The target was a DUF1127 domain-containing protein from Paracoccus.

Target sequence: MTLTATNIERRNDNGLVAKLIGSINAYILGRRVAKRTTEELNALRDRDLADLGISRLDIARLAAEARKAAVAKHLAA

Starting minibinder sequence: SEEEKERRLDRMLAKALELAISIVERAERREDDPEAAADYRAIRDELREILKLEGEAMIEALKRFFKKPPRPELFFLLYVIFKNAFKKAQ

The two are predicted to dock like this:
């Protein structure tokens, strides 16, 4: 059945496009999350960071953790 | 001792909540979109209610808070703050 094969091929093409769009959106989200996390943690006072055991040298790592969590959750959706 | 660990966790989570509230209040002040500002106010109010709790009740409220994500950029920022607080309290 030509329509059946076309529907399968279209479904596969839609799945690949959806996966690509999802990957692009996850990347965009991850970059925004990392930027926001860096900005907000840098805006905190030294005492506030110290109370949580955070060095300013940790901020890049925490932003990367937030980015990874955002990407992973978005891709699992 | 277990009691010391519980007190340390409570203090660390309270500090994390105070910081989270401060962050959300700053985000609200910067926000020009009324709908987004209302979202930030609702998040602030929820975090303030959680701050009134302690021990297991606070932890359960935090779990519920993170099950219904707020705005994505804010959600993951707050997530890593609390994850770090749990790690440091151990």
């Amino acid at each position: 059945m030509t329509l059946t094969a076309t529907n399968i091929e279209r479904r596969n093409d839609n799945g690949l496009v959806a996966k690509l769009i999802g990957s692009i959106n996850a990347y965009i989200l991850g970059r925004r999350v990392a930027k926001r996390t860096t900005e907000e943690l840098n805006a905190l006072r030294d005492r506030d960071l110290a109370d949580l055991g955070i060095s300013r040298l940790d901020i890049a790592r925490l932003a990367a953790e937030a980015r990874k969590a955002a990407v992973a959750k978005h891709l699992a959706a | 001792s277990e009691e010391e660990k519980e007190r340390r966790l409570d203090r660390m989570l309270a500090k994390a909540l105070e910081l989270a509230i401060s962050i959300v209040e700053r985000a609200e002040r910067r926000e020009d979109d009324p709908e987004a500002a209302a979202d930030y106010r609702a998040i602030r109010d929820e975090l303030r209610e959680i701050l009134k709790l302690e021990g297991e009740a606070m932890i359960e409220a935090l779990k519920r808070f993170f099950k219904k994500p707020p705005r994505p950029e804010l959600f993951f920022l707050l997530y890593v703050i609390f994850k770090n607080a749990f790690k440091k309290a151990q």

All structures and binding effects reported here, however plausible, were computed rather than measured.

## Design 1: F76I and A89V

Against the starting baseline, the variant with F76I and A89V, both in helix 4, lost heavily on predicted affinity. Phe76 had rested against the target's Val33, Ala69, Ala70 and Lys73; isoleucine reached Ala66 but gave up Ala69 and Lys73. Position 89 made no lasting contact, so the missing ring was the likelier cause, although neither substitution was isolated.

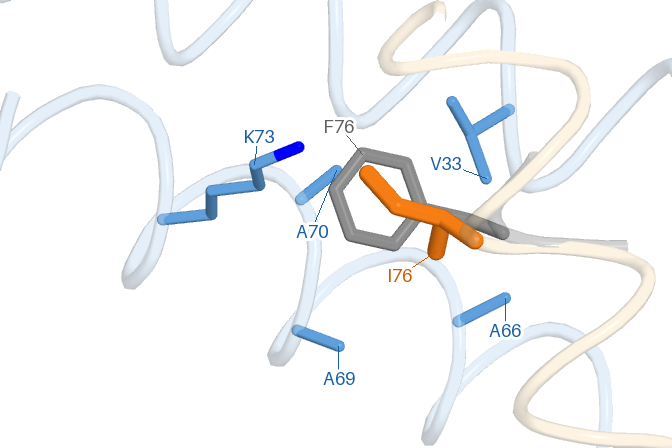
F76I, with the old side chain gray, the new one orange, and target residues Val33, Ala66, Ala69, Ala70 and Lys73 blue. Throughout, dashed lines are the polar contacts of just the one model drawn; a bond that most other predictions lack is treated as absent in the text.

## Design 2: I23Y

With I23Y in helix 1, the binder was predicted to associate far less readily than the baseline. Ile23 had lain against target Glu40, whereas the variant could not be placed reliably, leaving no contacts to explain the loss.

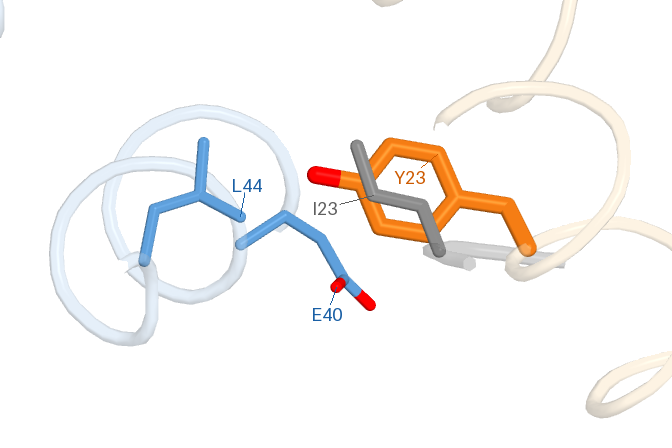
I23Y beside target Glu40 and Leu44.

## Design 3: L19K and K83R

For predicted binding, L19K in helix 1 with K83R in helix 4 was harmful. Lys19 and Arg83 formed salt bridges to target Asp48 and Glu65, respectively, but position 19 lost its contact with target Leu44. The new charge pairs apparently did not make up for the lost hydrophobic packing.

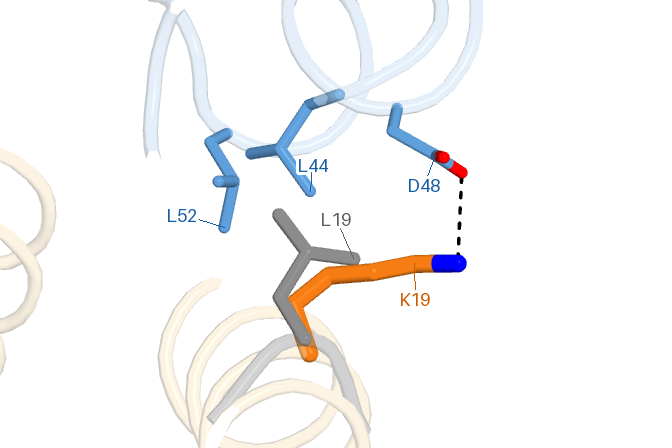
L19K among target Leu44, Asp48 and Leu52.

## Design 4: P70T and N84H

The variant combining P70T in a loop with N84H in helix 4 won by a wide margin on predicted affinity and became the baseline. Like asparagine, His84 touched target Ile54 and hydrogen-bonded to the Leu52 backbone, but it also bonded to the Gly53 backbone, which binder Lys88 released. Binder Glu73 gained a salt bridge to target Arg36. Position 70 made no lasting contact, yet the gain could not be assigned to either substitution alone.

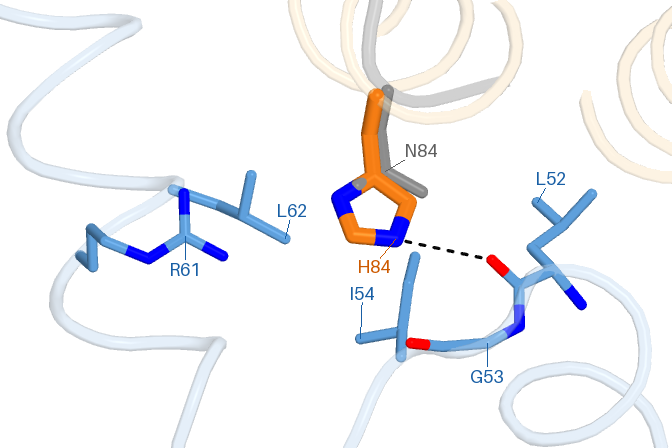
N84H with target Leu52, Gly53, Ile54, Arg61 and Leu62.

## Design 5: I23L and P72R

Carrying I23L in helix 1 and P72R in helix 4, the binder was expected to associate much less readily than the baseline. Ile23 had contacted target Glu40 and Leu44, and Pro72 target Leu29. No trustworthy arrangement emerged for the variant, so the cause remained unresolved.

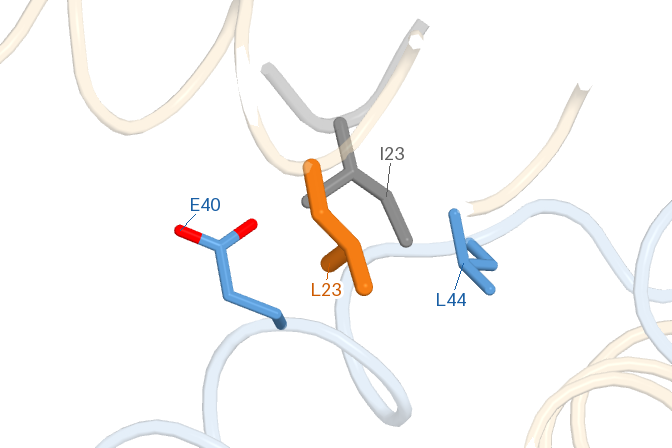
I23L near target Glu40 and Leu44, with the variant superimposed on the earlier design's pose.

## Design 6: I23V

I23V was detrimental to modelled binding. Valine retained the baseline's contacts with target Glu40 and Leu44, but, being a carbon smaller, may have filled the space less completely.

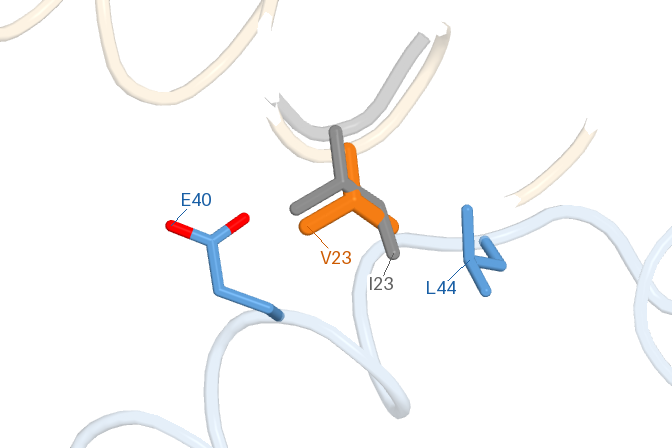
I23V next to target Glu40 and Leu44.

## Design 7: I23F

Against the baseline, the I23F variant won on predicted affinity and was carried forward. Phe23 met the same target residues, Glu40 and Leu44, while binder Lys15 gained a salt bridge to target Asp51. The ring plausibly covered this patch more fully. Tyrosine's earlier result suggested that an added hydroxyl was poorly accommodated.

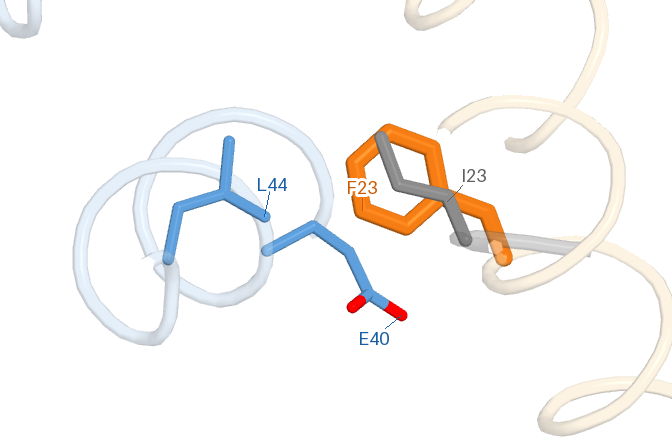
I23F alongside target Glu40 and Leu44.

## Design 8: H84T

With H84T in helix 4, the binder was predicted to associate less readily than the baseline. His84 had hydrogen-bonded to the target backbone at Leu52 and Gly53 and pressed against Ile54 and Leu62. Threonine only grazed this region and was probably too short to make those bonds.

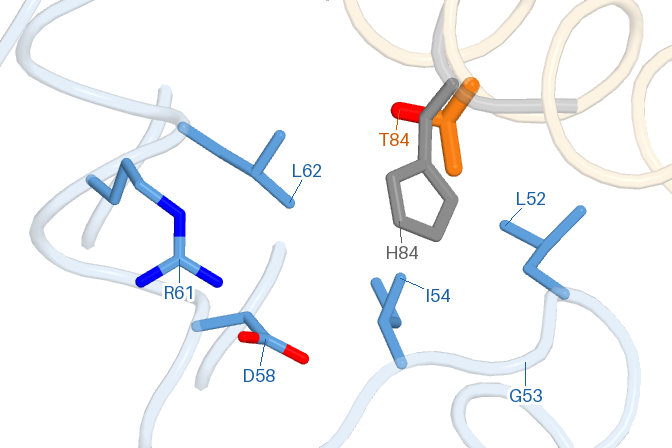
H84T with target Leu52, Gly53, Ile54, Asp58, Arg61 and Leu62.

## Design 9: Y79H and K88W

Together, Y79H and K88W in helix 4 were very harmful to computed binding. His79 lost the contact that tyrosine had made with target Ala69, while Trp88 settled against target Gly53, which lysine had only brushed. Either the lost packing or the added bulk could have been responsible.

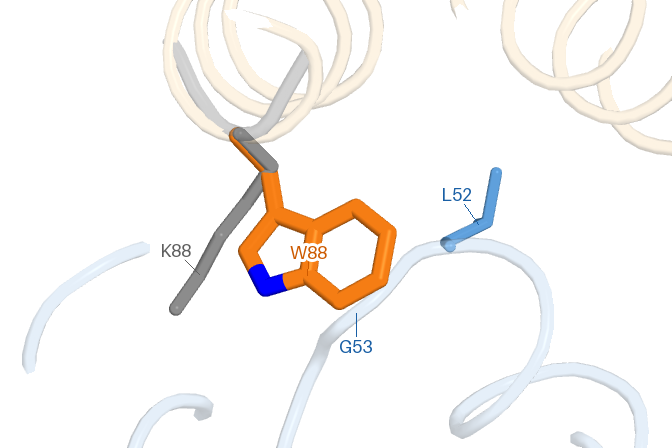
K88W near target Leu52 and Gly53.

## Design 10: A85V

The A85V variant, altered in helix 4, beat the baseline on predicted affinity and replaced it. Alanine had made no persistent contact, whereas valine reached target Leu52. It probably extended the hydrophobic cluster that binder Met12 and Leu19 already formed around that leucine.

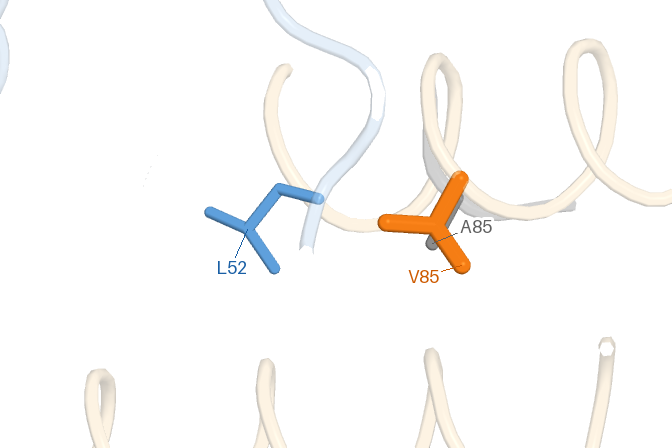
A85V beside target Leu52.

## Design 11: K88R

With K88R in helix 4, the binder was expected to associate about as readily as the baseline, and Lys88 was retained. Arginine turned a glancing contact with target Gly53 into a backbone hydrogen bond, which perhaps offered little over bonding to water.

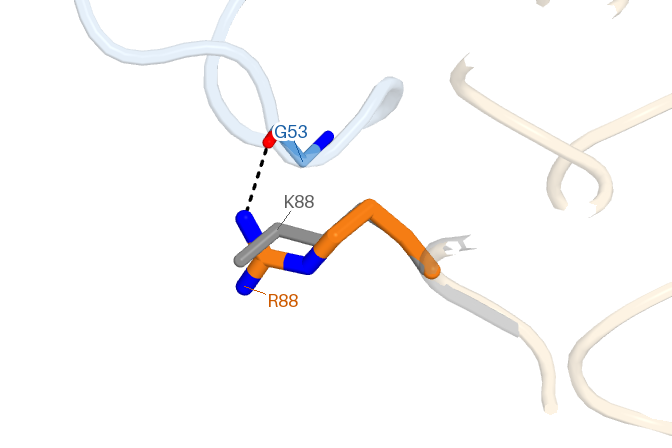
K88R next to target Gly53.

## Design 12: R30N and E73R

For predicted binding, R30N in helix 1 with E73R in helix 4 was severely damaging. Glu73 had formed salt bridges with target Arg32 and Arg36; arginine removed them and placed a positive charge near Arg32. Asn30 also gave up the bridge from Arg30 to target Glu40. Charge reversal beside a basic patch was a plausible cause, though it was not tested alone.

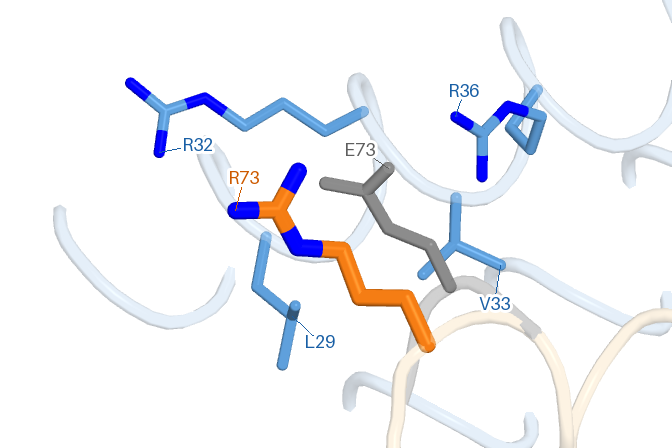
E73R among target Leu29, Arg32, Val33 and Arg36.

## Design 13: L77G

The L77G variant, altered in helix 4, roughly tied with the baseline on predicted affinity and was not adopted. Leucine had contacted target Thr37, Glu40 and Leu41, while glycine merely skimmed the surface. The contacts did not explain this tolerance.

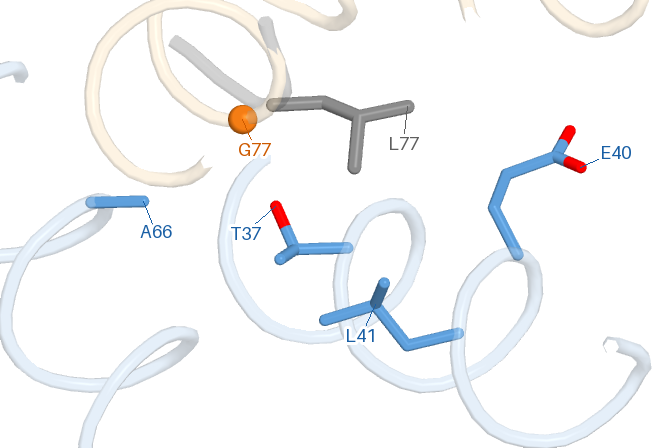
L77G with target Thr37, Glu40, Leu41 and Ala66.

## Design 14: R30E

With R30E in helix 1, modelled association was about as favorable as for the baseline, which was kept. Glu30 made no lasting contact, so the attraction of Arg30 to target Glu40 and its repulsion from target Arg36 both disappeared, perhaps cancelling out. This pointed to E73R as the main liability in design 12.

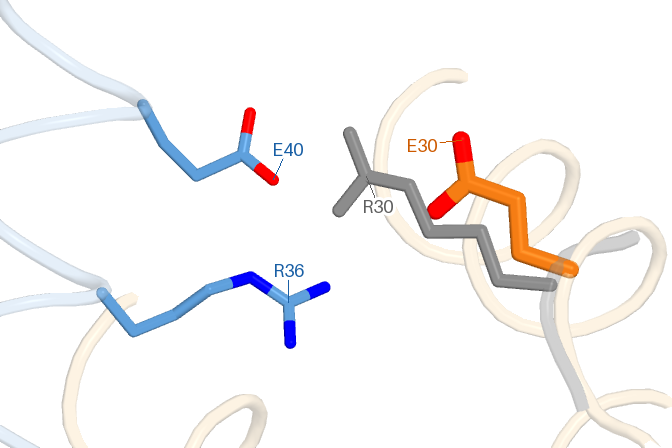
R30E near target Arg36 and Glu40.

## Design 15: L77V

L77V was harmful to predicted binding. Valine kept target Thr37 and Glu40 but exchanged Leu41 for Arg36, and binder Glu73 lost its salt bridge to target Arg32. Since glycine had been tolerated, disturbance by valine's branching near the backbone was a likelier explanation than reduced size.

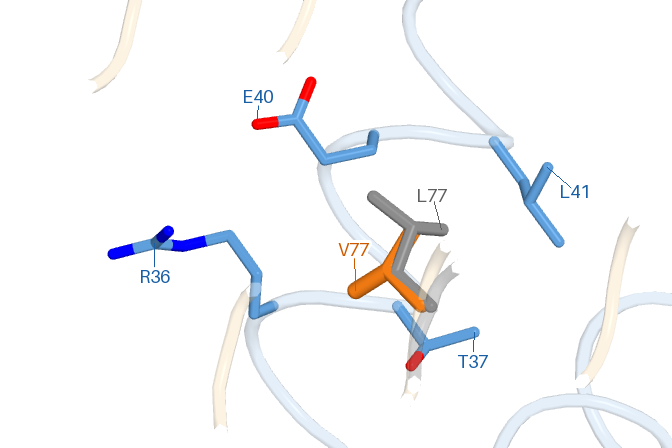
L77V among target Arg36, Thr37, Glu40 and Leu41.

## Design 16: F76V and I81V

Against the baseline, the variant with F76V and I81V in helix 4 lost substantially on computed affinity. Val76 gave up target Ala69 and Lys73, and Val81 scarcely reached target Leu41, against which isoleucine had rested. The resemblance to design 1 suggested a need for the ring at position 76, although both truncations may have contributed.

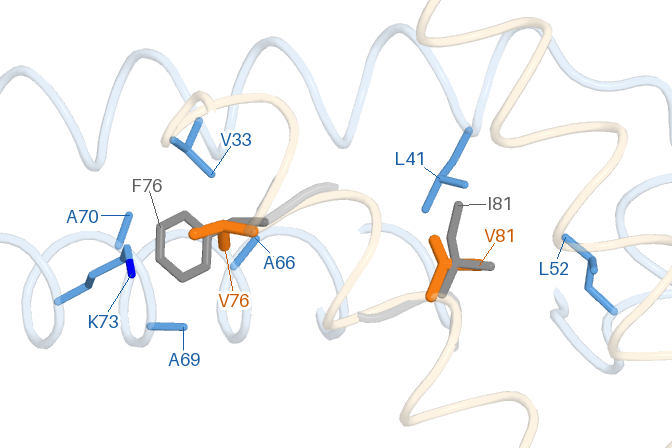
F76V and I81V with target Val33, Leu41, Leu52, Ala66, Ala69, Ala70 and Lys73.

## Design 17: L77M and I81Q

With L77M and I81Q in helix 4, the binder was predicted to associate far less readily than the baseline. Both original residues had touched target Leu41. A polar glutamine may have suited that hydrophobic site poorly, but the modelled complex was too uncertain to confirm this.

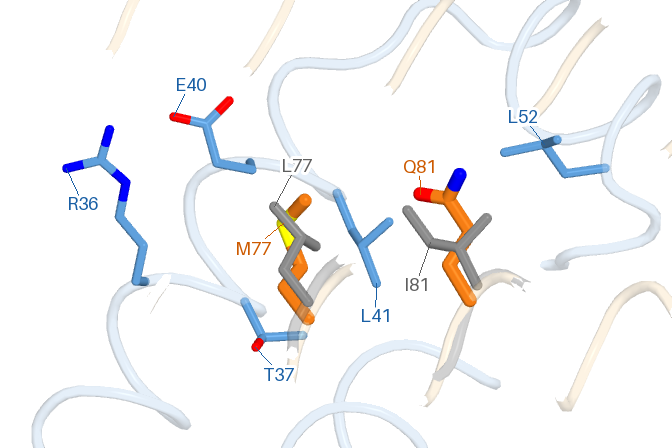
L77M and I81Q with target Arg36, Thr37, Glu40, Leu41 and Leu52.

## The final design and the target's preferences

The best design overall was design 10, which carried I23F, P70T, N84H and A85V and was predicted to bind far better than the starting minibinder.

Final sequence: SEEEKERRLDRMLAKALELAISFVERAERREDDPEAAADYRAIRDELREILKLEGEAMIEALKRFFKKPTRPELFFLLYVIFKHVFKKAQ

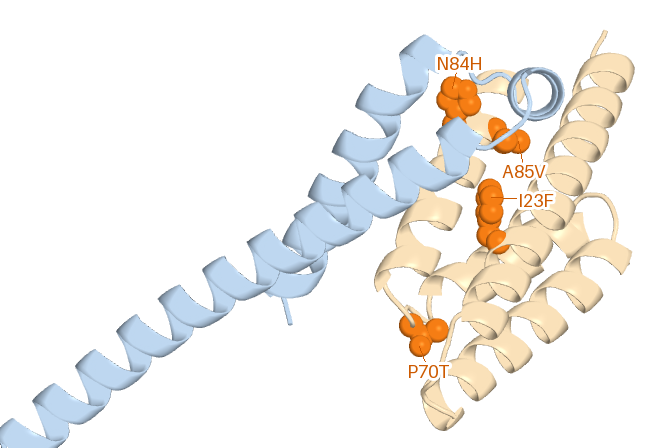
The whole final complex, with the target pale blue, the binder pale orange and side chains that differ from the start as orange spheres.

The predictions favored a largely hydrophobic face on binder helices 1 and 4. Leu19 and Phe23 covered target Leu44, while Met12, Leu19 and Val85 gathered around target Leu52. Aromatic Phe76 and Tyr79 lay against target Ala69, and Ile81 against target Leu41, although the evidence for positions 19, 76, 79 and 81 came only from paired substitutions. Among polar residues, the predictions favored a histidine at position 84 that reached the target backbone at Gly53, and an acidic residue at position 73 facing target Arg32 and Arg36.

R30E, L77G and K88R made little computed difference. The predictions disfavored tyrosine or valine at position 23, valine at 77 and threonine at 84, as well as designs that shrank Phe76, reversed the charge of Glu73, or put polar side chains in place of Leu19, Tyr79 or Ile81.